The target is a flavodoxin family protein from Clostridium, and the sequence shown may be a single domain of it.

Target sequence: MKTLIFTASPNKEGNTEVMVKAFLDKLTGEFNIINSYNVNVKPCIDCKFCYSNEGECSIKDDMTKIYKLIEESDNIVVFSPMYFASYPGTFKNIIDRTQIYWSKNHILNVKENKKRRGVLFINAGSEWEGMFNHMEKMFKYFMKGLNGKLLYKLYISNTDNFSVKENEEIIKKIYNIAKKIS

The binding site spans strands, loops and neighbouring helices, and is rich in lysine. A 94-residue minibinder faces it with two helices.

Starting binder sequence: NGKGLGNMKGLPLKEKVIVIMDNIIDILLDIVDALKKEQQKYPSDSKIAKTLEKIIDSLQKIVAFLIRAIFALYKLESNDPKDILQTIIDVANQ

Here is the predicted structure of the unmutated complex.
């Protein structure tokens, strides 16, 4: 099993990084990590080039290597803080640039040869009803474009009042998910 | 972008089976979500919460099986019903 991990946090020592470290402690197999803040990925410009060119993107930047990593991977795992009820803009650029797979798989009817497993980890400082619904729905569409399903999810609210590092129950849940996709 | 599953009319039998399995996965994941929401109403050490956890685990194993079956069917070059069935049986015995 090959796992591609996206991290969407600029903070090297925050709750997102703690969750990633715990996940990696129990993950087996090959993996690659892409931090959306550490790549040069330009936004989709709605040029529709991918519709006319067999699902290729007109923009050549760091997303070119990310496409290769996605295509090689069986597991797609995302760790993100919540920024304004959504993903940070750097990761949203990556999501938008996967439009090529929607064009390829659903518009151009290109035959799929891999079914991917999706895992979503979110952490948020606040707590309110329905807070994760938008990010989860967006992730399901993101995974659908990658011919995958959201299988496992762990959403942590109220981190303004505690550190994930100090919560053994959260860490155990992360371990369990890592073992399930290994 | 939010388009549903394609029309199955005219698809080879193998592709129809894959579409059906894909739809079953969606149904099972919706059931898992509903069961997790119900489970949150009880203490985690309660008998009800523990029973719900076992049911959730079983449903997730069925989803994992269906994903493996779809992956095996992608590799199958036959549309013979016996080859499709044997492929699914082989995955079930893993």
């Amino acid at each position: 099993m090959k796992t591609l991990i996206f991290t969407a946090s600029p903070n090297k020592e925050g709750n997102t990084e703690v969750m990633v470290k715990a996940f990696l402690d129990k993950l087996t197999g090959e993996f690659n990590i892409i931090n959306s803040y550490n790549v040069n990925v330009k936004p989709c410009i709605d040029c529709k080039f991918c519709y006319s060119n067999e699902g290729e993107c007109s923009i050549k930047d760091d997303m070119t290597k990310i496409y290769k990593l996605i295509e090689e991977s069986d597991n797609i795992v995302v760790f993100s803080p919540m920024y304004f009820a959504s993903y940070p803009g750097t990761f949203k650029n990556i999501i938008d640039r996967t439009q090529i797979y929607w064009s390829k798989n659903h518009i151009l009817n290109v035959k799929e040869n891999k079914k991917r497993r999706g895992v979503l980890f979110i952490n948020a400082g606040s707590e309110w009803e329905g807070m994760f619904n938008h990010m989860e729905k967006m992730f399901k569409y993101f995974m659908k474009g990658l011919n995958g399903k959201l299988l496992y999810k762990l959403y942590i609210s109220n981190t303004d009042n505690f550190s994930v590092k100090e919560n053994e129950e959260i860490i155990k849940k992360i371990y369990n998910i890592a073992k399930k996709i290994s | 972008n939010g388009k549903g599953l394609g029309n199955m009319k005219g698809l080879p039998l193998k592709e129809k089976v894959i579409v059906i399995m894909d739809n079953i996965i969606d149904i099972l994941l919706d059931i898992v979500d509903a069961l997790k929401k119900e489970q949150q109403k009880y203490p985690s050490d309660s008998k009800i919460a523990k029973t719900l956890e076992k049911i959730i685990d079983s449903l997730q194993k069925i989803v994992a099986f269906l994903i493996r079956a779809i992956f095996a069917l992608y590799k199958l070059e036959s549309n013979d019903p016996k080859d499709i069935l044997q492929t699914i049986i082989d995955v079930a015995n893993q």

In the starting model, binder helix 1 runs past target Lys149, Leu151 and Lys153, while helix 2 reaches from target Lys180 to the loop around Asn113. Every structure here is predicted, and every binding outcome is inferred from those predictions, not measured. Each candidate is made from the current lead and compared with it, beginning with the starting design.

## Candidate 1: Tyr74→Lys

Problem: What happens when binder helix 2 takes the mutation Tyr74→Lys?

Solution: It is predicted to be deleterious. Tyr74 lies against target Asn113 and Lys114 and hydrogen-bonds to Asn147. The variant has no reliable bound model, but lysine gives up the ring and would bring positive charge to an already positive loop.

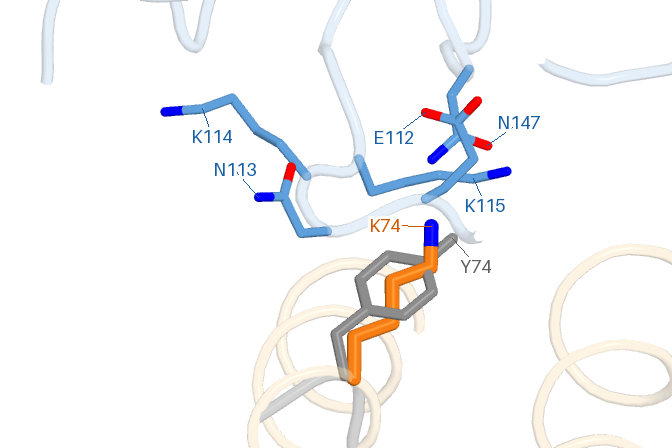
Tyr74→Lys overlaid on the earlier pose, with the old side chain gray, the new one orange, and target Glu112 to Lys115 and Asn147 blue. Throughout, dashed lines are the polar contacts of just the one model drawn; the description keeps to bonds found in a majority of the models.

## Candidate 2: Ile25→Gln

Problem: How does Ile25→Gln, in binder helix 1, affect the design?

Solution: The modelled interaction gets weaker. Ile25 rests against target Lys149. A longer, polar side chain may fit poorly there, though this candidate's placement is too uncertain to tell.

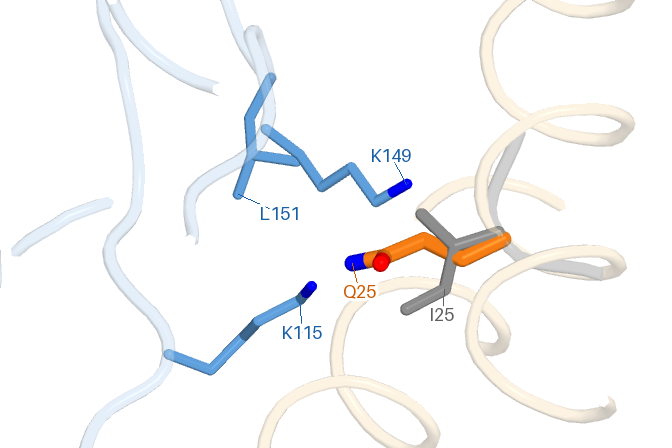
Ile25→Gln on the earlier pose, with target Lys115, Lys149 and Leu151.

## Candidate 3: Asp30→Glu and Tyr74→Leu

Problem: What follows from pairing Asp30→Glu in helix 1 with Tyr74→Leu in helix 2?

Solution: The pair is predicted to be deleterious, and no dependable complex emerges. Binder Asp30 has no consistent target partner, while leucine cannot reproduce Tyr74's hydrogen bond to target Asn147. Position 74 is the likelier cause, but neither mutation is tested alone.

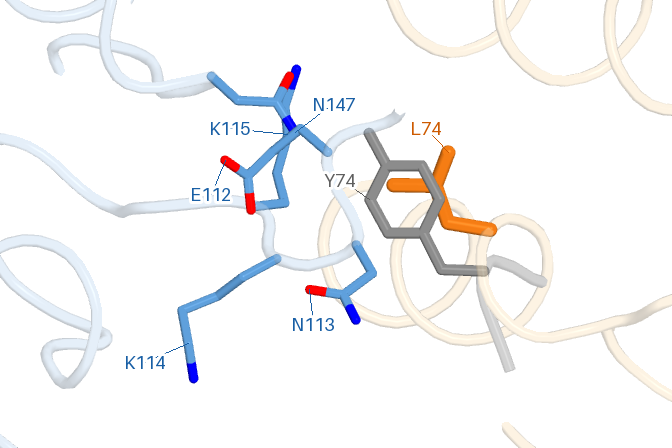
Tyr74→Leu beside target Glu112 to Lys115 and Asn147.

## Candidate 4: Asp22→Gln and Phe71→Asp

Problem: How does the binder fare with Asp22→Gln in helix 1 and Phe71→Asp in helix 2?

Solution: Together they weaken the modelled interaction, leaving the bound arrangement unresolved. Asp22 forms salt bridges with target Lys115 and Lys149, which neutral glutamine cannot do. Phe71 leans on target Asn113 and Lys114, and aspartate lacks its ring. Either loss could contribute.

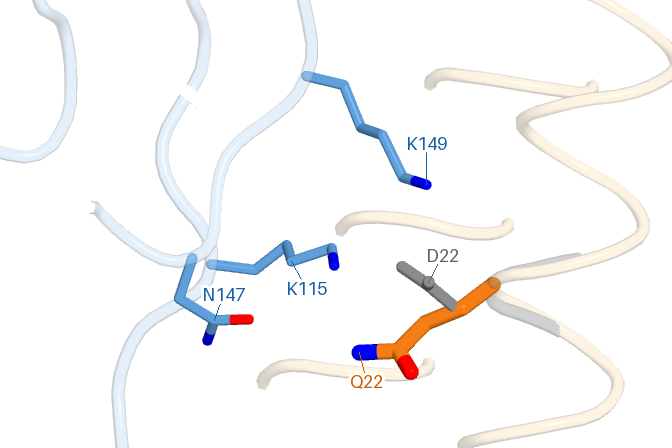
Asp22→Gln on the earlier pose, with target Lys115, Asn147 and Lys149.

## Candidate 5: Asp26→Pro

Problem: What does Asp26→Pro do in helix 1?

Solution: The prediction is deleterious. Asp26 makes a salt bridge with target Lys149. Proline removes the charge and tends to distort helices, and either effect might explain why the binder finds no clear position.

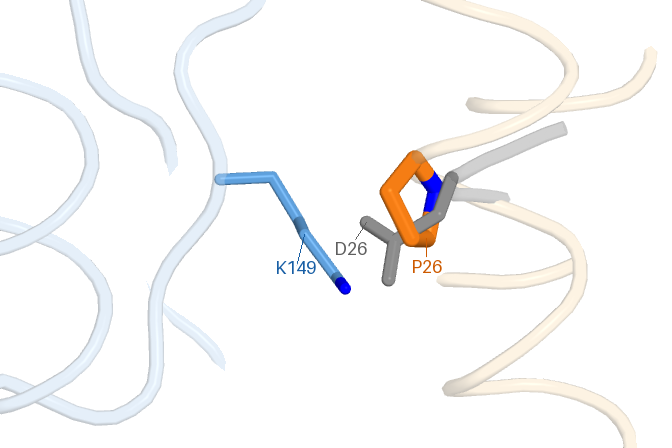
Asp26→Pro on the earlier pose, with target Lys149.

## Candidate 6: Ile25→Tyr

Problem: How does an aromatic ring, introduced by Ile25→Tyr, suit helix 1?

Solution: With tyrosine, the modelled interaction gets weaker. The ring may crowd the spot where isoleucine meets target Lys149, although there is no trustworthy complex to confirm this.

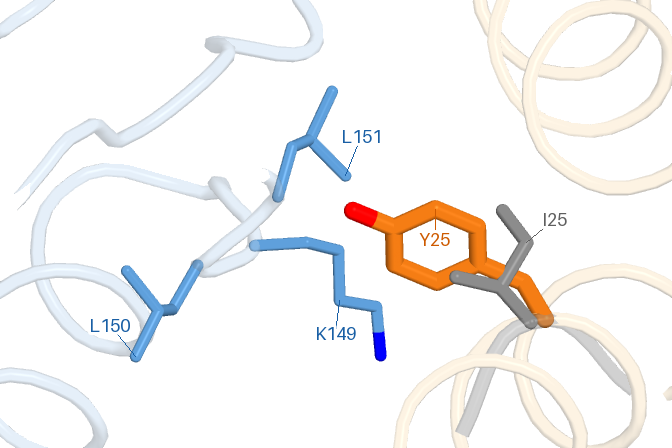
Ile25→Tyr on the earlier pose, with target Lys149, Leu150 and Leu151.

## Candidate 7: Lys3→Ser and Tyr74→Lys

Problem: What if Lys3→Ser, in a binder loop, accompanies Tyr74→Lys?

Solution: This combination is predicted to be deleterious, and the starting design remains the current lead. Binder Lys3 has no lasting contact with the target, and the variant's placement is uncertain. Tyr74→Lys is unfavorable alone, so it probably accounts for the result.

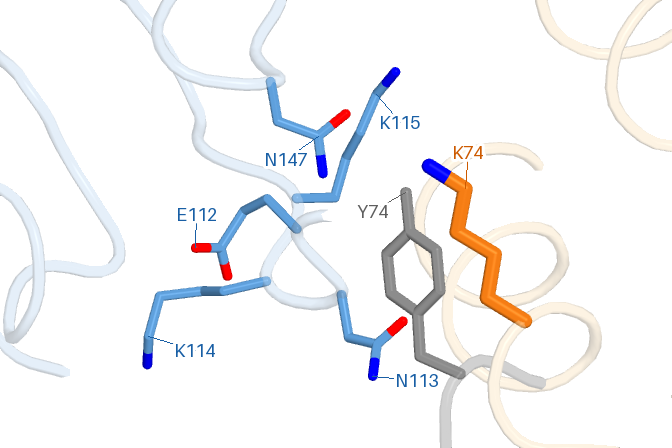
Tyr74→Lys beside target Glu112 to Lys115 and Asn147.

## Candidate 8: Lys36→Gln

Problem: What is the effect of Lys36→Gln in helix 1?

Solution: The modelled interaction gets much stronger, and this candidate becomes the current lead. Lys36 has no regular partner, and Gln36 only grazes target Lys153, so direct contact explains little. Removing a positive charge near that lysine plausibly eases repulsion.

The surrounding contacts also shift. Binder Gln60 and Val63 settle against target Leu151, while Leu29 and Ile67 leave it. Gln60 also trades its hydrogen bond with target Lys180 for one to the Leu151 backbone.

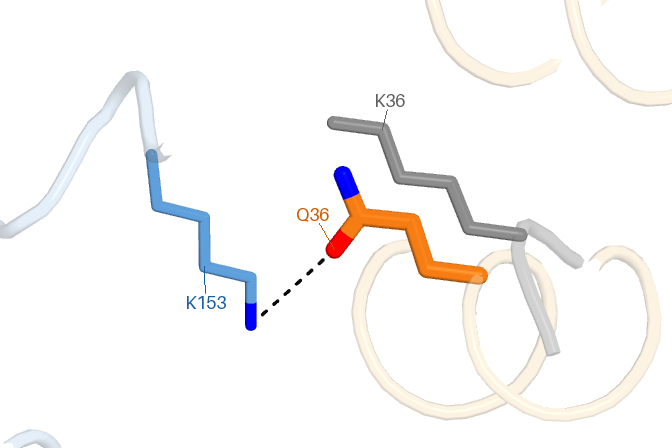
Lys36→Gln beside target Lys153.

## Candidate 9: Asp33→Ser

Problem: With Gln36 in place, how does Asp33→Ser in helix 1 compare?

Solution: It is predicted to be strongly deleterious. Asp33 sits near the like charge of target Glu136, but forms salt bridges with Lys140 and Lys153. Serine offers just a hydrogen bond to Lys153. Elsewhere, binder Leu29 returns to target Leu151, and Gln60 regains its bond to Lys180 while losing its packing against Leu151. The salt bridges appear to be worth more than relief from Glu136.

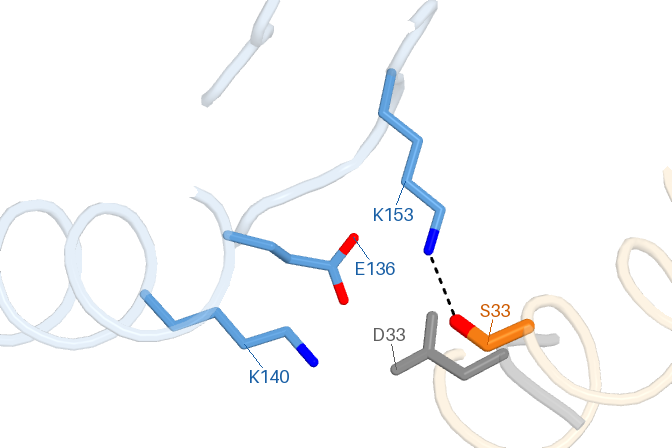
Asp33→Ser with target Glu136, Lys140 and Lys153.

## Candidate 10: Tyr74→His

Problem: What comes of exchanging rings in helix 2 through Tyr74→His?

Solution: The modelled interaction gets far weaker. In the current lead, Tyr74 lies along target Glu112, Asn113, Lys114 and Lys115 and hydrogen-bonds to Asn147. Histidine touches only Asn113. Alongside the lysine and leucine candidates, this suggests that the site needs both tyrosine's broad ring and the reach of its hydroxyl.

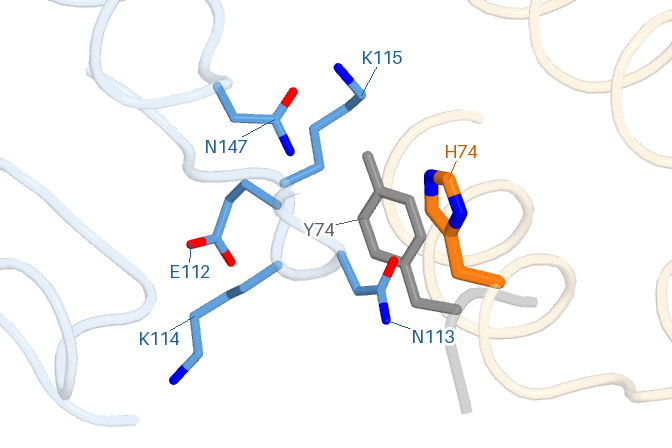
Tyr74→His beside target Glu112 to Lys115 and Asn147.

## Candidate 11: Asp22→Tyr

Problem: How does the design respond to Asp22→Tyr in helix 1?

Solution: A large deleterious effect is predicted, with no convincing bound arrangement. Tyrosine is bulky and uncharged, so the likely cost is the loss of Asp22's salt bridges to target Lys115 and Lys149.

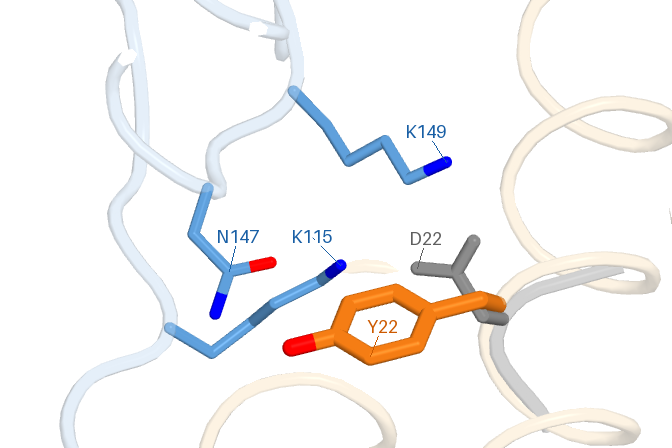
Asp22→Tyr on the earlier pose, with target Lys115, Asn147 and Lys149.

## Candidate 12: Leu29→Gly

Problem: What happens when Leu29→Gly removes a side chain from helix 1?

Solution: The modelled interaction weakens sharply, and the binder cannot be placed reliably. In the current lead, Leu29 presses against target Lys149. Glycine would remove that nonpolar contact and may also loosen the helix.

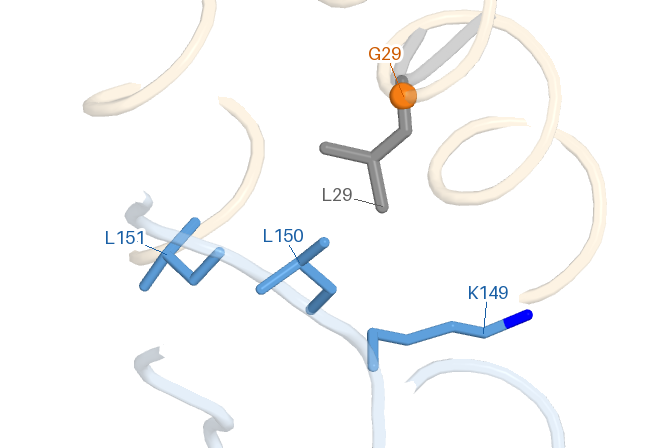
Leu29→Gly with target Lys149, Leu150 and Leu151.

## Candidate 13: Asp26→Leu

Problem: How does Asp26→Leu, a nonpolar replacement in helix 1, fare?

Solution: It is predicted to be highly deleterious and yields no well-defined complex. Leucine suits helices, yet like proline it cannot form a salt bridge with target Lys149. That shared loss points to the importance of the charge.

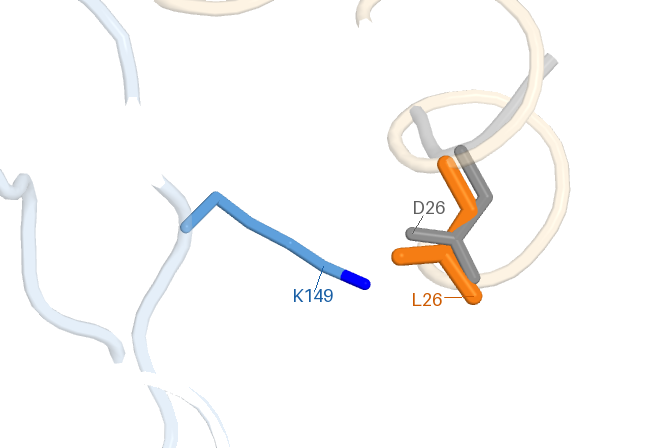
Asp26→Leu on the earlier pose, with target Lys149.

## Candidate 14: Ile25→Gly

Problem: What results when Ile25→Gly removes a different helix 1 side chain?

Solution: The mutation is predicted to be beneficial and joins Gln36 in the current lead. Gly25 hardly reaches target Lys149, but binder Asp22 regains a backbone hydrogen bond with that lysine, and Ile67 now rests against it. Since glutamine and tyrosine are unfavorable in the starting design, a small residue here may give Lys149 room to settle between the helices.

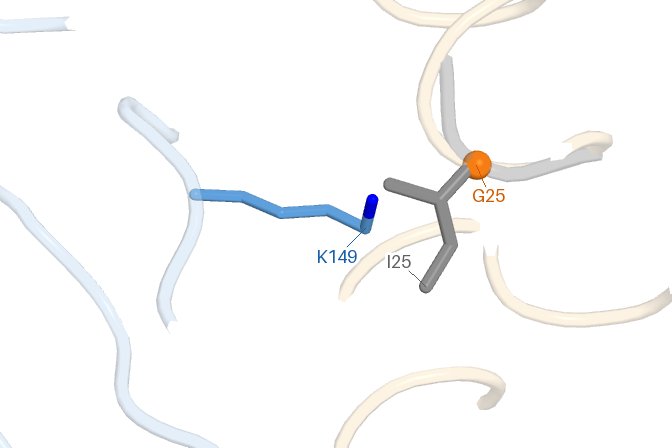
Ile25→Gly beside target Lys149.

## Candidate 15: Arg68→Asp and Phe71→Ser

Problem: What do Arg68→Asp and Phe71→Ser do together in helix 2?

Solution: The modelled interaction gets stronger, and both are kept. Arg68 has no persistent target contact, whereas Asp68 forms a salt bridge with target Arg117. Ser71 replaces Phe71's packing against target Asn113 and Lys114 with a hydrogen bond to the Lys115 backbone. Either new contact could help, and their effects cannot be separated.

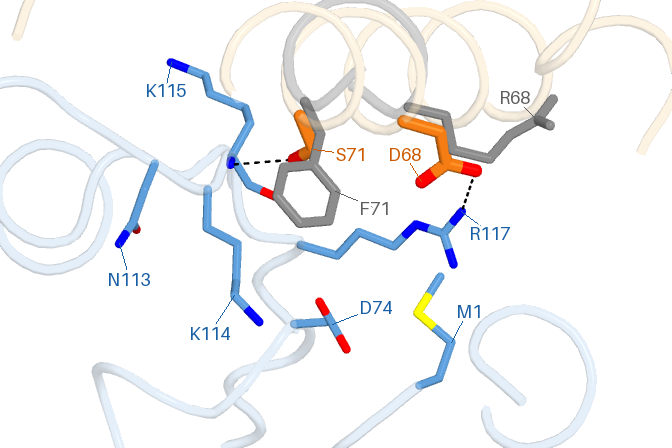
Arg68→Asp and Phe71→Ser with target residues including Asn113, Lys114, Lys115 and Arg117.

## What the predictions favor

Candidate 15 is the best design overall, carrying Ile25→Gly, Lys36→Gln, Arg68→Asp and Phe71→Ser. Its interface is confidently predicted, and its modelled interaction is much stronger than the starting design's.

Final binder sequence: NGKGLGNMKGLPLKEKVIVIMDNIGDILLDIVDALQKEQQKYPSDSKIAKTLEKIIDSLQKIVAFLIDAISALYKLESNDPKDILQTIIDVANQ

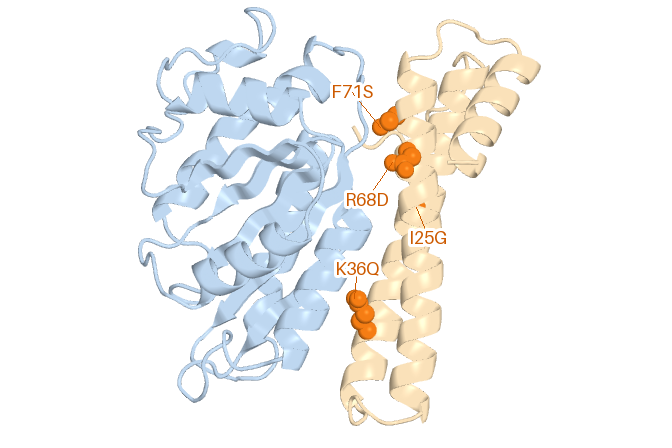
The final complex, with the target pale blue, the binder pale orange and side chains that differ from the start as orange spheres.

Against this positively charged site, the predictions favor an acidic face on binder helix 1: Asp22 for target Lys115 and Lys149, Asp26 for Lys149, and Asp33 for Lys140 and Lys153. They also favor nonpolar Leu29 against target Lys149 and Leu151, a minimal residue at 25, and neutral glutamine over lysine at 36.

On helix 2, they favor tyrosine at 74, along the target loop, and the combination of acidic Asp68 with small, polar Ser71. Untested binder positions complete the modelled interface: Asp57 pairs with target Lys180, Gln60 bonds to the target's Leu151 backbone, and Val63, Ile67 and Ile70 supply nonpolar packing.

The predictions argue against removing the charges at binder positions 22, 26 and 33, stripping the side chain from 29, lengthening it at 25, or replacing Tyr74. Positive binder residues near the target's lysines and arginines also appear best avoided.